Substitutions in a minibinder against a Desulfobacteraceae toxin

The target was a toxin, or possibly one domain of it, from an unclassified member of the Desulfobacteraceae. Its sequence was: MDETYSDDFIKSLKKFSSIKKRIRNKIDQLTQNPLMGEPSRYDLRGLYSVQVASHFIIIHVYCRICRKKGDDRILCCHDCDVIPDETMRFFDVGSHDVGLQEIDKLKANL

The binding site combined the toxin's N-terminal strand, the helical surface following it and an acidic stretch nearer the C-terminus. The starting design, a 92-residue minibinder, met this site mainly through its third helix, with help from the start of its second. Its sequence was: HQQQQPLTEEDKKEFKKILRELIEILKELEKQQNSPQVKEALFEAKHLYKKLKKNPNMDLATVRRAVSRLQRAAAHAEKNYERWQSAFGSSQ

Folding the sequences together gives this model.
């Protein structure tokens, strides 16, 4: 399975360097069990989340399921047409208490 | 249903040059990382290169789209590797 990372994910990973090893371990779990994430609702529809530490989540998409559900037409991820189905895309990591303004930023940089 | 527009010999020469360059980029990326995406793109680039040598009736628009797709795939893989190194790679 391929793994891809947004610029925002890399920026957040550097910001939260104290949990970097936990994030790496969770990424490895996701690529071995790509359906383990919880579907997001409302403004984040089509995105998935998994808890990595107390109050922290990783926002991601499994491209095979995204395309199967037709969510790729909603998310319109960058370079979607050259990304294989067996790919996990990582968009952000941060506190699950994140405010609505960060949702707009996340959707703008998919 | 677009009307076929066959490749000229000049077109074939140009696309073969681009594909040789892409193949070298993708070979280097394959050495740097174990990526199914890179392996698939490398196979597709080599396959298209062989088809250009053997098939005189290839459609210009089809070849242009395939080469453009491979260029974007390679660029994405390069950027993604740089991001991975920035996040999880060793200090150099």
């Amino acid at each position: 399975m391929d793994e891809t990372y947004s610029d925002d994910f890399i920026k957040s990973l550097k910001k939260f360097s104290s949990i970097k090893k936990r994030i790496r371990n969770k990424i490895d779990q996701l690529t071995q069990n790509p359906l383990m994430g919880e579907p997001s609702r409302y403004d984040l529809r089509g995105l998935y989340s998994v808890q990595v530490a107390s109050h922290f989540i990783i926002i991601h998409v499994y491209c095979r399921i995204c395309r199967k559900k037709g969510d790729d037409r909603i998310l319109c991820c960058h370079d979607c047409d050259v990304i294989p189905d067996e790919t996990m895309r990582f968009f952000d990591v941060g506190s699950h208490d994140v405010g609505l303004q960060e949702i707009d930023k996340l959707k703008a940089n998919l | 249903h677009q009307q076929q527009q066959p490749l000229t010999e000049e077109d074939k020469k140009e696309f073969k040059k681009i594909l040789r360059e892409l193949i070298e980029i993708l070979k280097e990326l394959e050495k740097q990382q174990n990526s199914p995406q890179v392996k698939e793109a490398l196979f597709e680039a080599k396959h298209l290169y062989k088809k250009l040598k053997k098939n005189p009736n290839m459609d210009l628009a089809t070849v242009r789209r395939a080469v453009s797709r491979l260029q974007r795939a390679a660029a994405h893989a390069e950027k993604n590797y740089e991001r991975w190194q920035s996040a999880f790679g060793s200090s150099q």

All structures and binding effects described here were computed, and none was measured. Each variant was made from the best design so far, called the baseline, and compared with it. Substitutions always refer to the binder.

His76Asp replaced a third-helix histidine that rested against the target's Thr4, Asp79 and Ile83. The variant was predicted to bind far less strongly. No reliable pose emerged, but a carboxylate beside the target's Asp79 would plausibly be repelled, and the packing of the ring would be lost too.

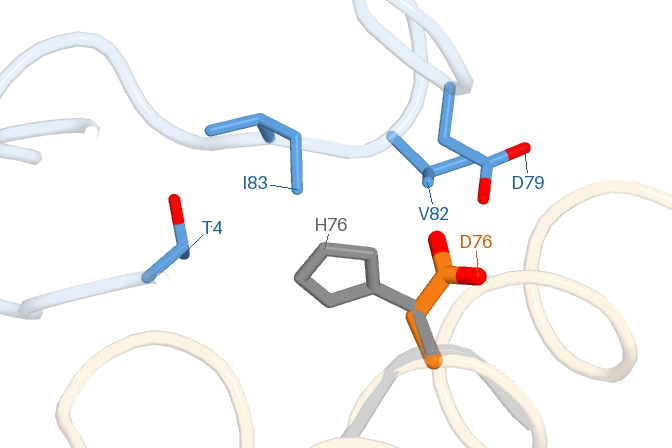
His76Asp is overlaid on the baseline pose, with the old side chain in gray, the new one in orange and target residues Thr4, Asp79, Val82 and Ile83 in blue. Each close-up shows one of several predicted models, with close polar atoms joined by dashes; the description keeps to bonds found in a majority of the models.

Pro36Asn+Asn80Ser+Phe88Tyr spanned the interface. Pro36, in the second helix, touched the target's Asp2. In the third helix, Asn80 hydrogen-bonded to the target backbone at Glu3 and Tyr5, and Phe88 lay against the target's Leu13, Lys20, Arg24 and Ile27. Carrying these substitutions, the design was predicted to be a weaker binder than the baseline. Its placement was uncertain, and no single change could be blamed.

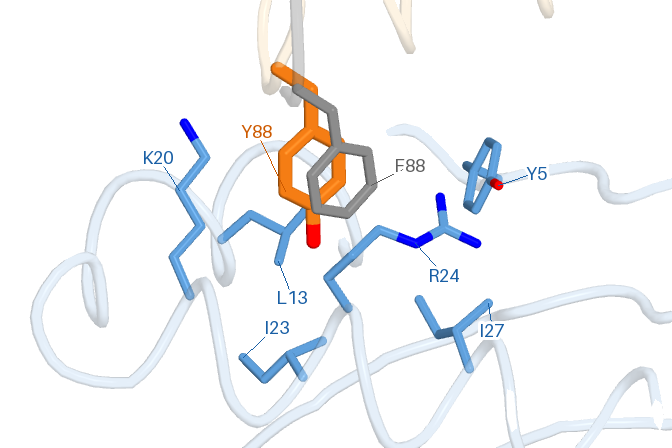
Phe88Tyr is shown with target residues Tyr5, Leu13, Lys20, Ile23, Arg24 and Ile27.

Arg72Tyr removed a third-helix arginine that formed a salt bridge with the target's Asp81 and leaned on Val82. With tyrosine there, the modelled complex appeared far less stable than the baseline. There was no trustworthy pose to inspect, though this design may have depended on charge pairing with the acidic stretch.

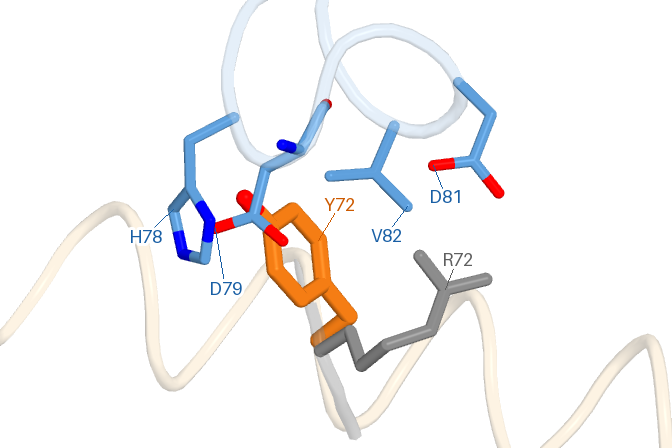
Arg72Tyr is overlaid on the baseline pose beside target residues His78, Asp79, Asp81 and Val82.

Gln37Glu altered a second-helix residue that made a backbone hydrogen bond to the target's Asp2 and touched Pro84. The variant was expected to bind far less strongly, and it could not be placed with confidence. Glutamate is nearly the same shape as glutamine, so the likely cause was its negative charge near the target's Asp2.

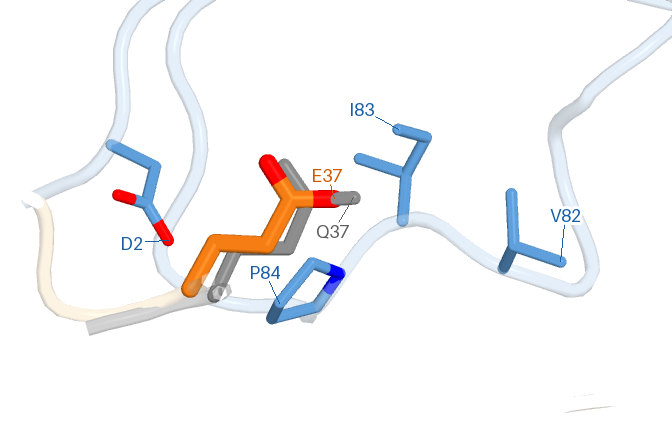
Gln37Glu is shown with target residues Asp2, Val82, Ile83 and Pro84.

Phe88Trp enlarged the ring lying against the target's Leu13, Lys20, Arg24 and Ile27. Carrying it, the design was predicted to be a stronger binder, and it became the baseline. Tryptophan kept those contacts and added a hydrogen bond to the target's Tyr5. Its indole probably suited the patch by offering both a broad nonpolar face and an NH donor, which phenylalanine lacks.

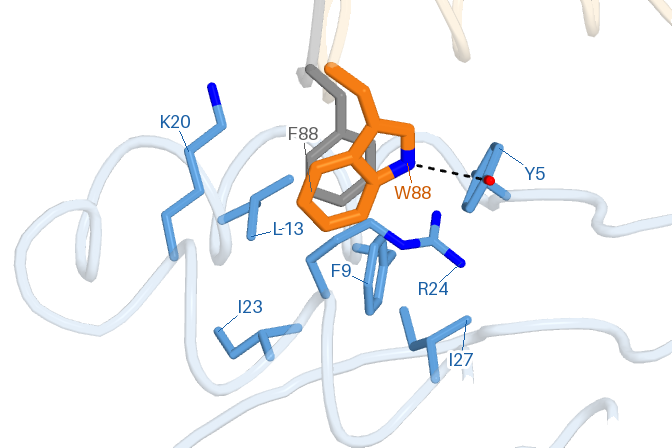
Phe88Trp is shown among target residues Tyr5, Phe9, Leu13, Lys20, Ile23, Arg24 and Ile27.

Ala87Gly took the methyl group from the neighbouring residue, whose backbone hydrogen-bonded to the target's Lys20. The computed complex appeared far less stable than the baseline and had no dependable pose. Glycine can make the same backbone bond, so its flexibility may instead have loosened the helix next to the binder's Trp88.

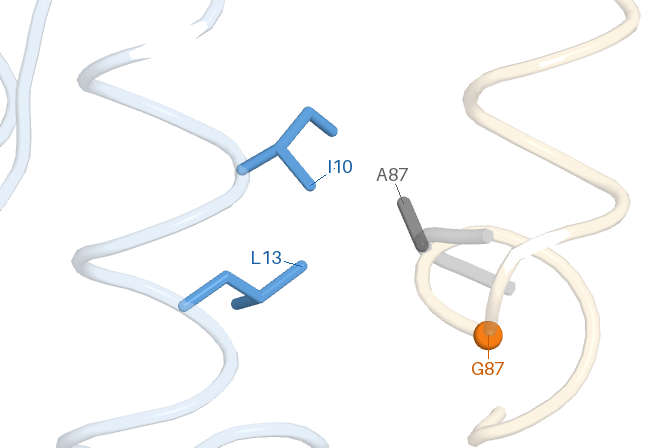
Ala87Gly is overlaid on the baseline pose near target residues Ile10 and Leu13.

Gln37Leu put a nonpolar side chain where glutamine met the target's Asp2 and Pro84. The variant was predicted to bind about as strongly as the baseline and was not kept. Leucine preserved those contacts, although the binder's Asn80 lost its hydrogen bond to the backbone of target Tyr5. The glutamine amide was apparently dispensable.

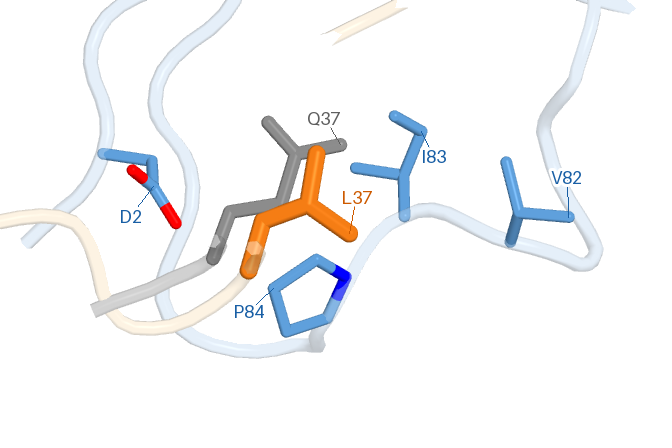
Gln37Leu is shown with target residues Asp2, Val82, Ile83 and Pro84.

Ser35Ile+Gln37Lys+Asn80Gln changed a loop serine that hydrogen-bonded to the target's Asp2, the glutamine beside target Pro84 and the asparagine that gripped the target's strand. Carrying all three, the design was predicted to be a far weaker binder. No convincing pose was found. Disturbed hydrogen bonding along the strand was a possible cause, but the effects could not be separated.

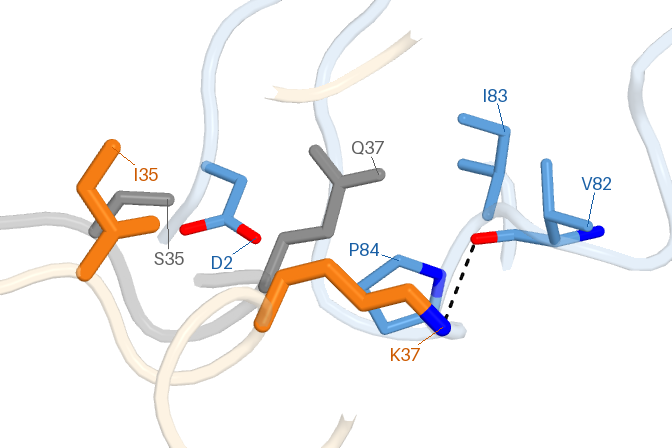
Gln37Lys and Ser35Ile are shown with target residues Asp2, Val82, Ile83 and Pro84.

Asp11His changed a first-helix residue with no lasting contact with the target. The modelled complex appeared about as stable as the baseline, which was retained. Histidine made no steady contact either, presumably because the position lay away from the interface.

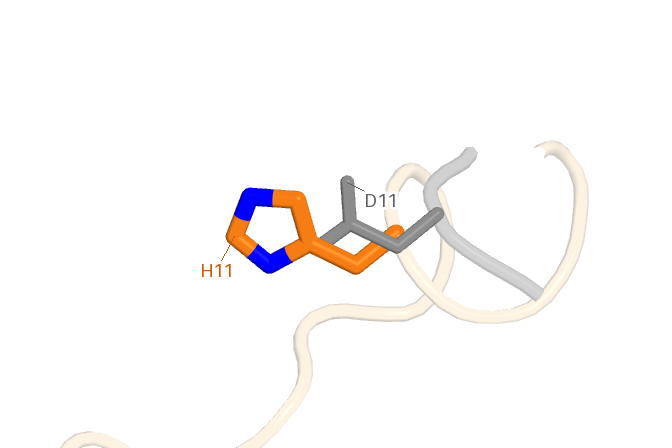
Asp11His is shown with no target residue close enough to draw.

Ser35Asn lengthened the loop residue that hydrogen-bonded to the target's Asp2. The variant was predicted to bind less strongly. Asparagine only grazed Asp2, and the binder's Pro36 and Gln37 also lost their hold on that residue. The larger amide probably shifted this whole segment, showing how one substitution can cost its neighbours their contacts.

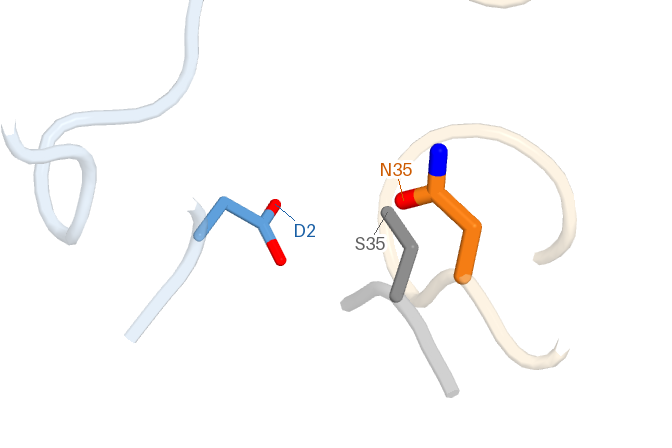
Ser35Asn is shown beside target residue Asp2.

Arg69Phe+Arg72Phe+Ser86Gly lay entirely in the third helix. Arg69 hydrogen-bonded to the backbone of the target's Asp81, Arg72 paired with its charge, and Ser86 only brushed the target's Ile10, Lys14 and Lys20. With these substitutions, the design was expected to be a far weaker binder, and its pose was unresolved. Lost positive charge by the acidic stretch and a helix loosened by glycine could each have contributed.

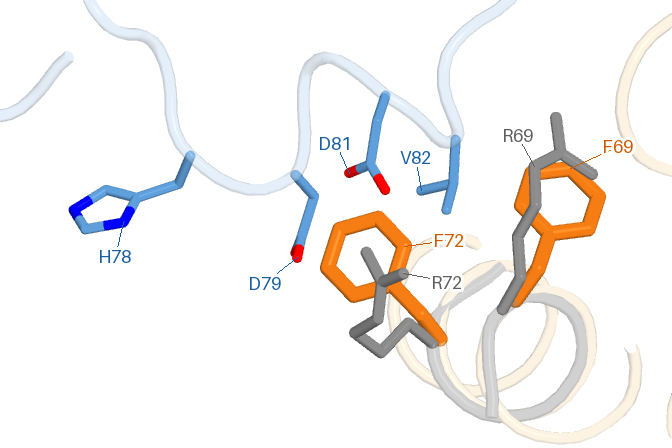
Arg72Phe and Arg69Phe are overlaid on the baseline pose near target residues His78, Asp79, Asp81 and Val82.

Arg83Ala shortened a third-helix arginine that formed a salt bridge with the target's Asp7, hydrogen-bonded to the Tyr5 backbone and lay against Tyr5 and Ile10. The computed complex appeared about as stable as the baseline, so the arginine stayed. Alanine retained only the packing against Tyr5, and the binder's Asn80 lost its bond to that residue's backbone. The contacts did not explain why these losses cost so little.

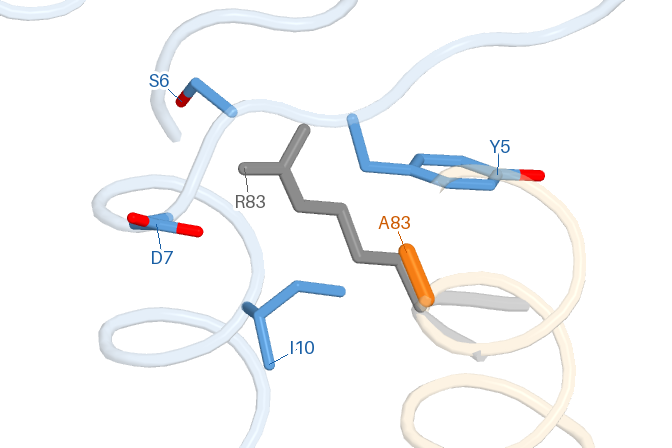
Arg83Ala is shown with target residues Tyr5, Ser6, Asp7 and Ile10.

Gln37Leu+Ala73Lys+Ser86Glu replaced the glutamine by the target's Asp2 and Pro84, a third-helix alanine touching target Val82, and the serine that skimmed target Lys14. The variant was predicted to bind more strongly and became the baseline. Leu37 and Lys73 kept the earlier contacts, while Glu86 lay against the target's Ile10 and formed a salt bridge with Lys14. Elsewhere, the binder's Pro36 reached target Met1, Arg72 paired with target Asp79 and Trp88 settled against target Tyr5, though Asn80 again lost its Tyr5 bond. Since Gln37Leu alone had been neutral, the charge pair at Glu86 was a plausible contributor, but no variant isolated it.

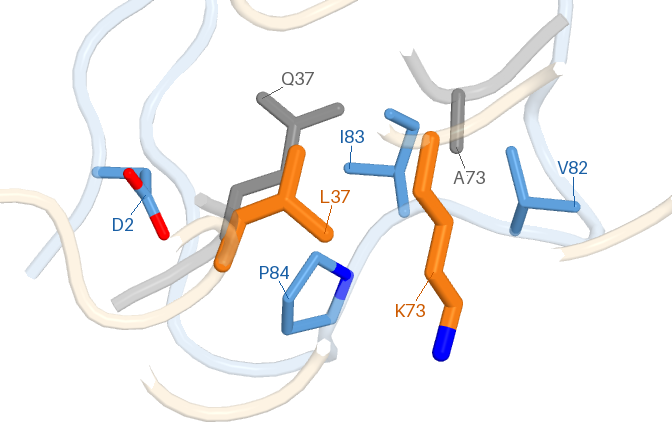
Gln37Leu and Ala73Lys are shown with target residues Asp2, Val82, Ile83 and Pro84.

Ser35Thr added a methyl group to the serine bonded to the target's Asp2. Carrying it, the design was predicted to be much the same a binder as the baseline, and it was set aside. Threonine maintained the hydrogen bond, suggesting that a small hydroxyl side chain fitted where asparagine had not.

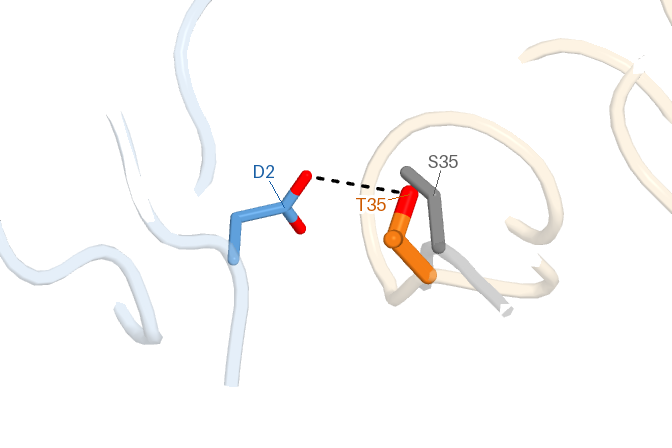
Ser35Thr is shown beside target residue Asp2.

Arg72Tyr+Arg83Val+Trp84Gln removed the salt bridges from Arg72 to the target's Asp79 and Asp81 and from Arg83 to its Asp7, along with a third-helix tryptophan resting on target Tyr5. The modelled complex appeared about as stable as the baseline, which stayed. Tyr72 hydrogen-bonded to the target's His78 and Asp79, Val83 touched its Tyr5 and Ile10, and Gln84 bonded to its Glu3 backbone while still meeting Tyr5. Arg72Tyr alone had been very costly in the starting design, so either the accompanying substitutions or those adopted since probably compensated.

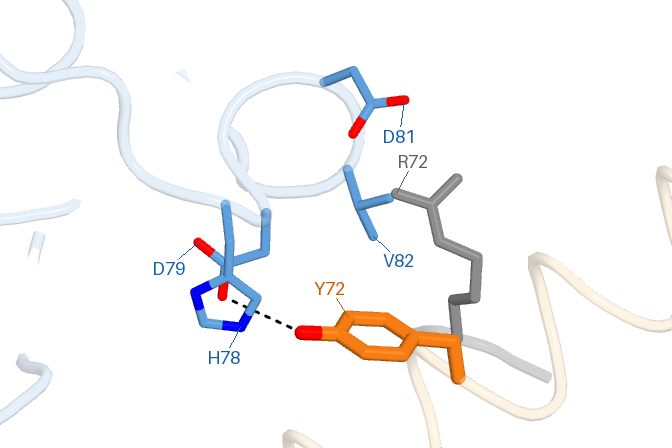
Arg72Tyr is shown with target residues His78, Asp79, Asp81 and Val82.

Ser35Thr+Pro36Gln+Lys73Ala changed the serine bonded to the target's Asp2 and the proline touching its Met1 and Asp2, and restored alanine beside target Val82. The variant was predicted to bind more strongly and became the baseline. Thr35 now simply rested against Asp2, while Gln36 made a backbone hydrogen bond to it. Both Gln36 and the binder's Glu40 touched target Pro84, and Ala73 still met Val82. Proline has no backbone NH, so replacing it may have supplied a useful donor, although that substitution was not tested alone.

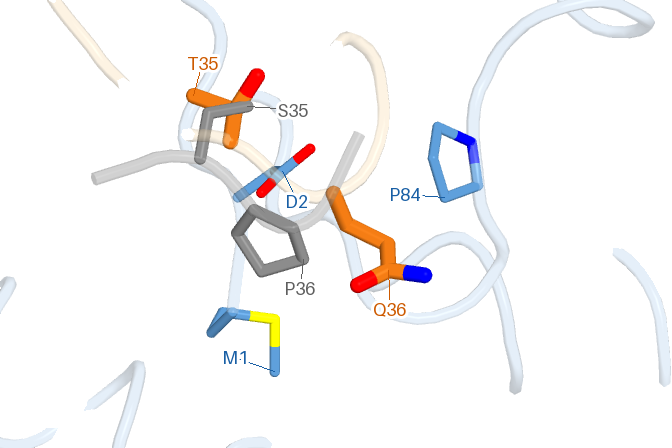
Pro36Gln and Ser35Thr are shown with target residues Met1, Asp2 and Pro84.

Trp84Arg exchanged the ring resting on the target's Tyr5 for a long, positive side chain. Carrying it, the design was predicted to be a stronger binder, and it became the baseline. Arginine still lay against Tyr5 but came close to the like charge of the target's Arg24, so the contacts did not explain the gain.

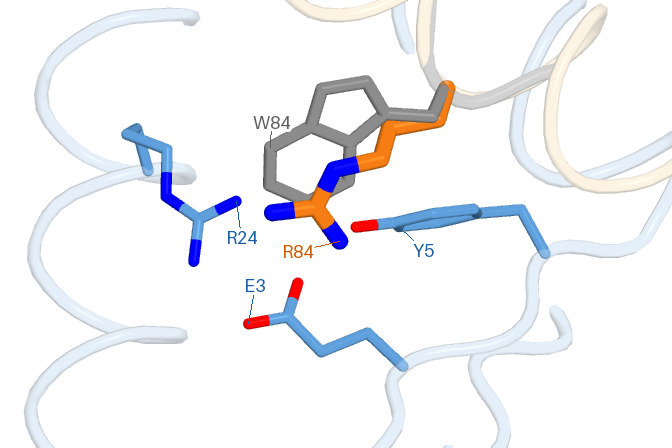
Trp84Arg is shown with target residues Glu3, Tyr5 and Arg24.

Lys39Arg changed a second-helix lysine that had no persistent contact with the target. The computed complex appeared about as stable as the baseline, and the substitution was not kept. Arginine preserved the charge and likewise found no steady partner, which probably accounted for the result.

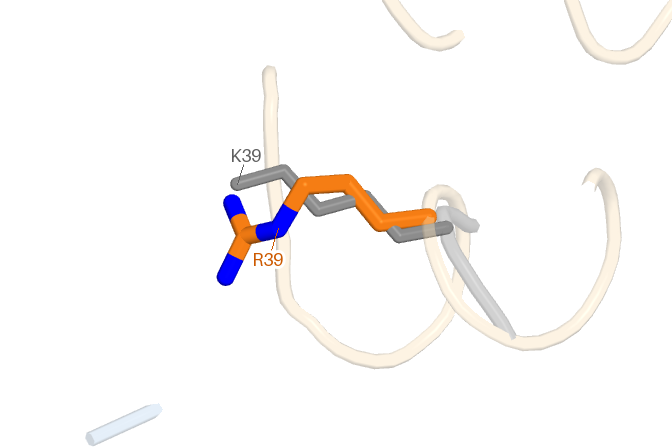
Lys39Arg is shown with no target residue close enough to draw.

The best design overall carried Ser35Thr+Pro36Gln+Gln37Leu+Trp84Arg+Ser86Glu+Phe88Trp. It was predicted to bind far more strongly than the starting design, with a confidently modelled interface. Its sequence was: HQQQQPLTEEDKKEFKKILRELIEILKELEKQQNTQLVKEALFEAKHLYKKLKKNPNMDLATVRRAVSRLQRAAAHAEKNYERRQEAWGSSQ

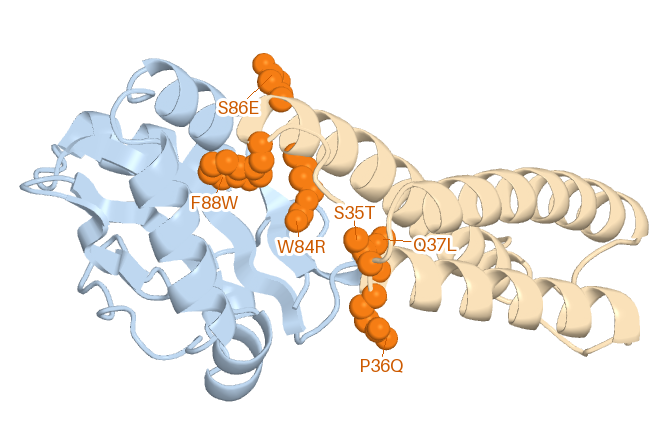
The final complex is shown with the target in pale blue, the binder in pale orange and the side chains that differ from the start as orange spheres.

Taken together, the predictions favored a binder whose third helix carried most of the interface. They preferred tryptophan at binder position 88, against the target's nonpolar patch and Tyr5, with alanine beside it at 87. Facing the target's Asp79 and Asp81, the best design kept Arg69, Arg72 and His76, while its Asn80 held the target's strand. Arginine was favored over tryptophan at 84, and glutamate at 86, opposite target Lys14, belonged to a favorable combination. Position 83 tolerated a much smaller side chain.

Near the target's Asp2 and Pro84, the predictions favored serine or threonine at binder position 35, glutamine at 36 in the combination tested, and an uncharged glutamine or leucine at 37. They disfavored acidic residues at 37 and 76, asparagine at 35 and glycine at 87, and they tolerated the loss of Arg72 only alongside other changes.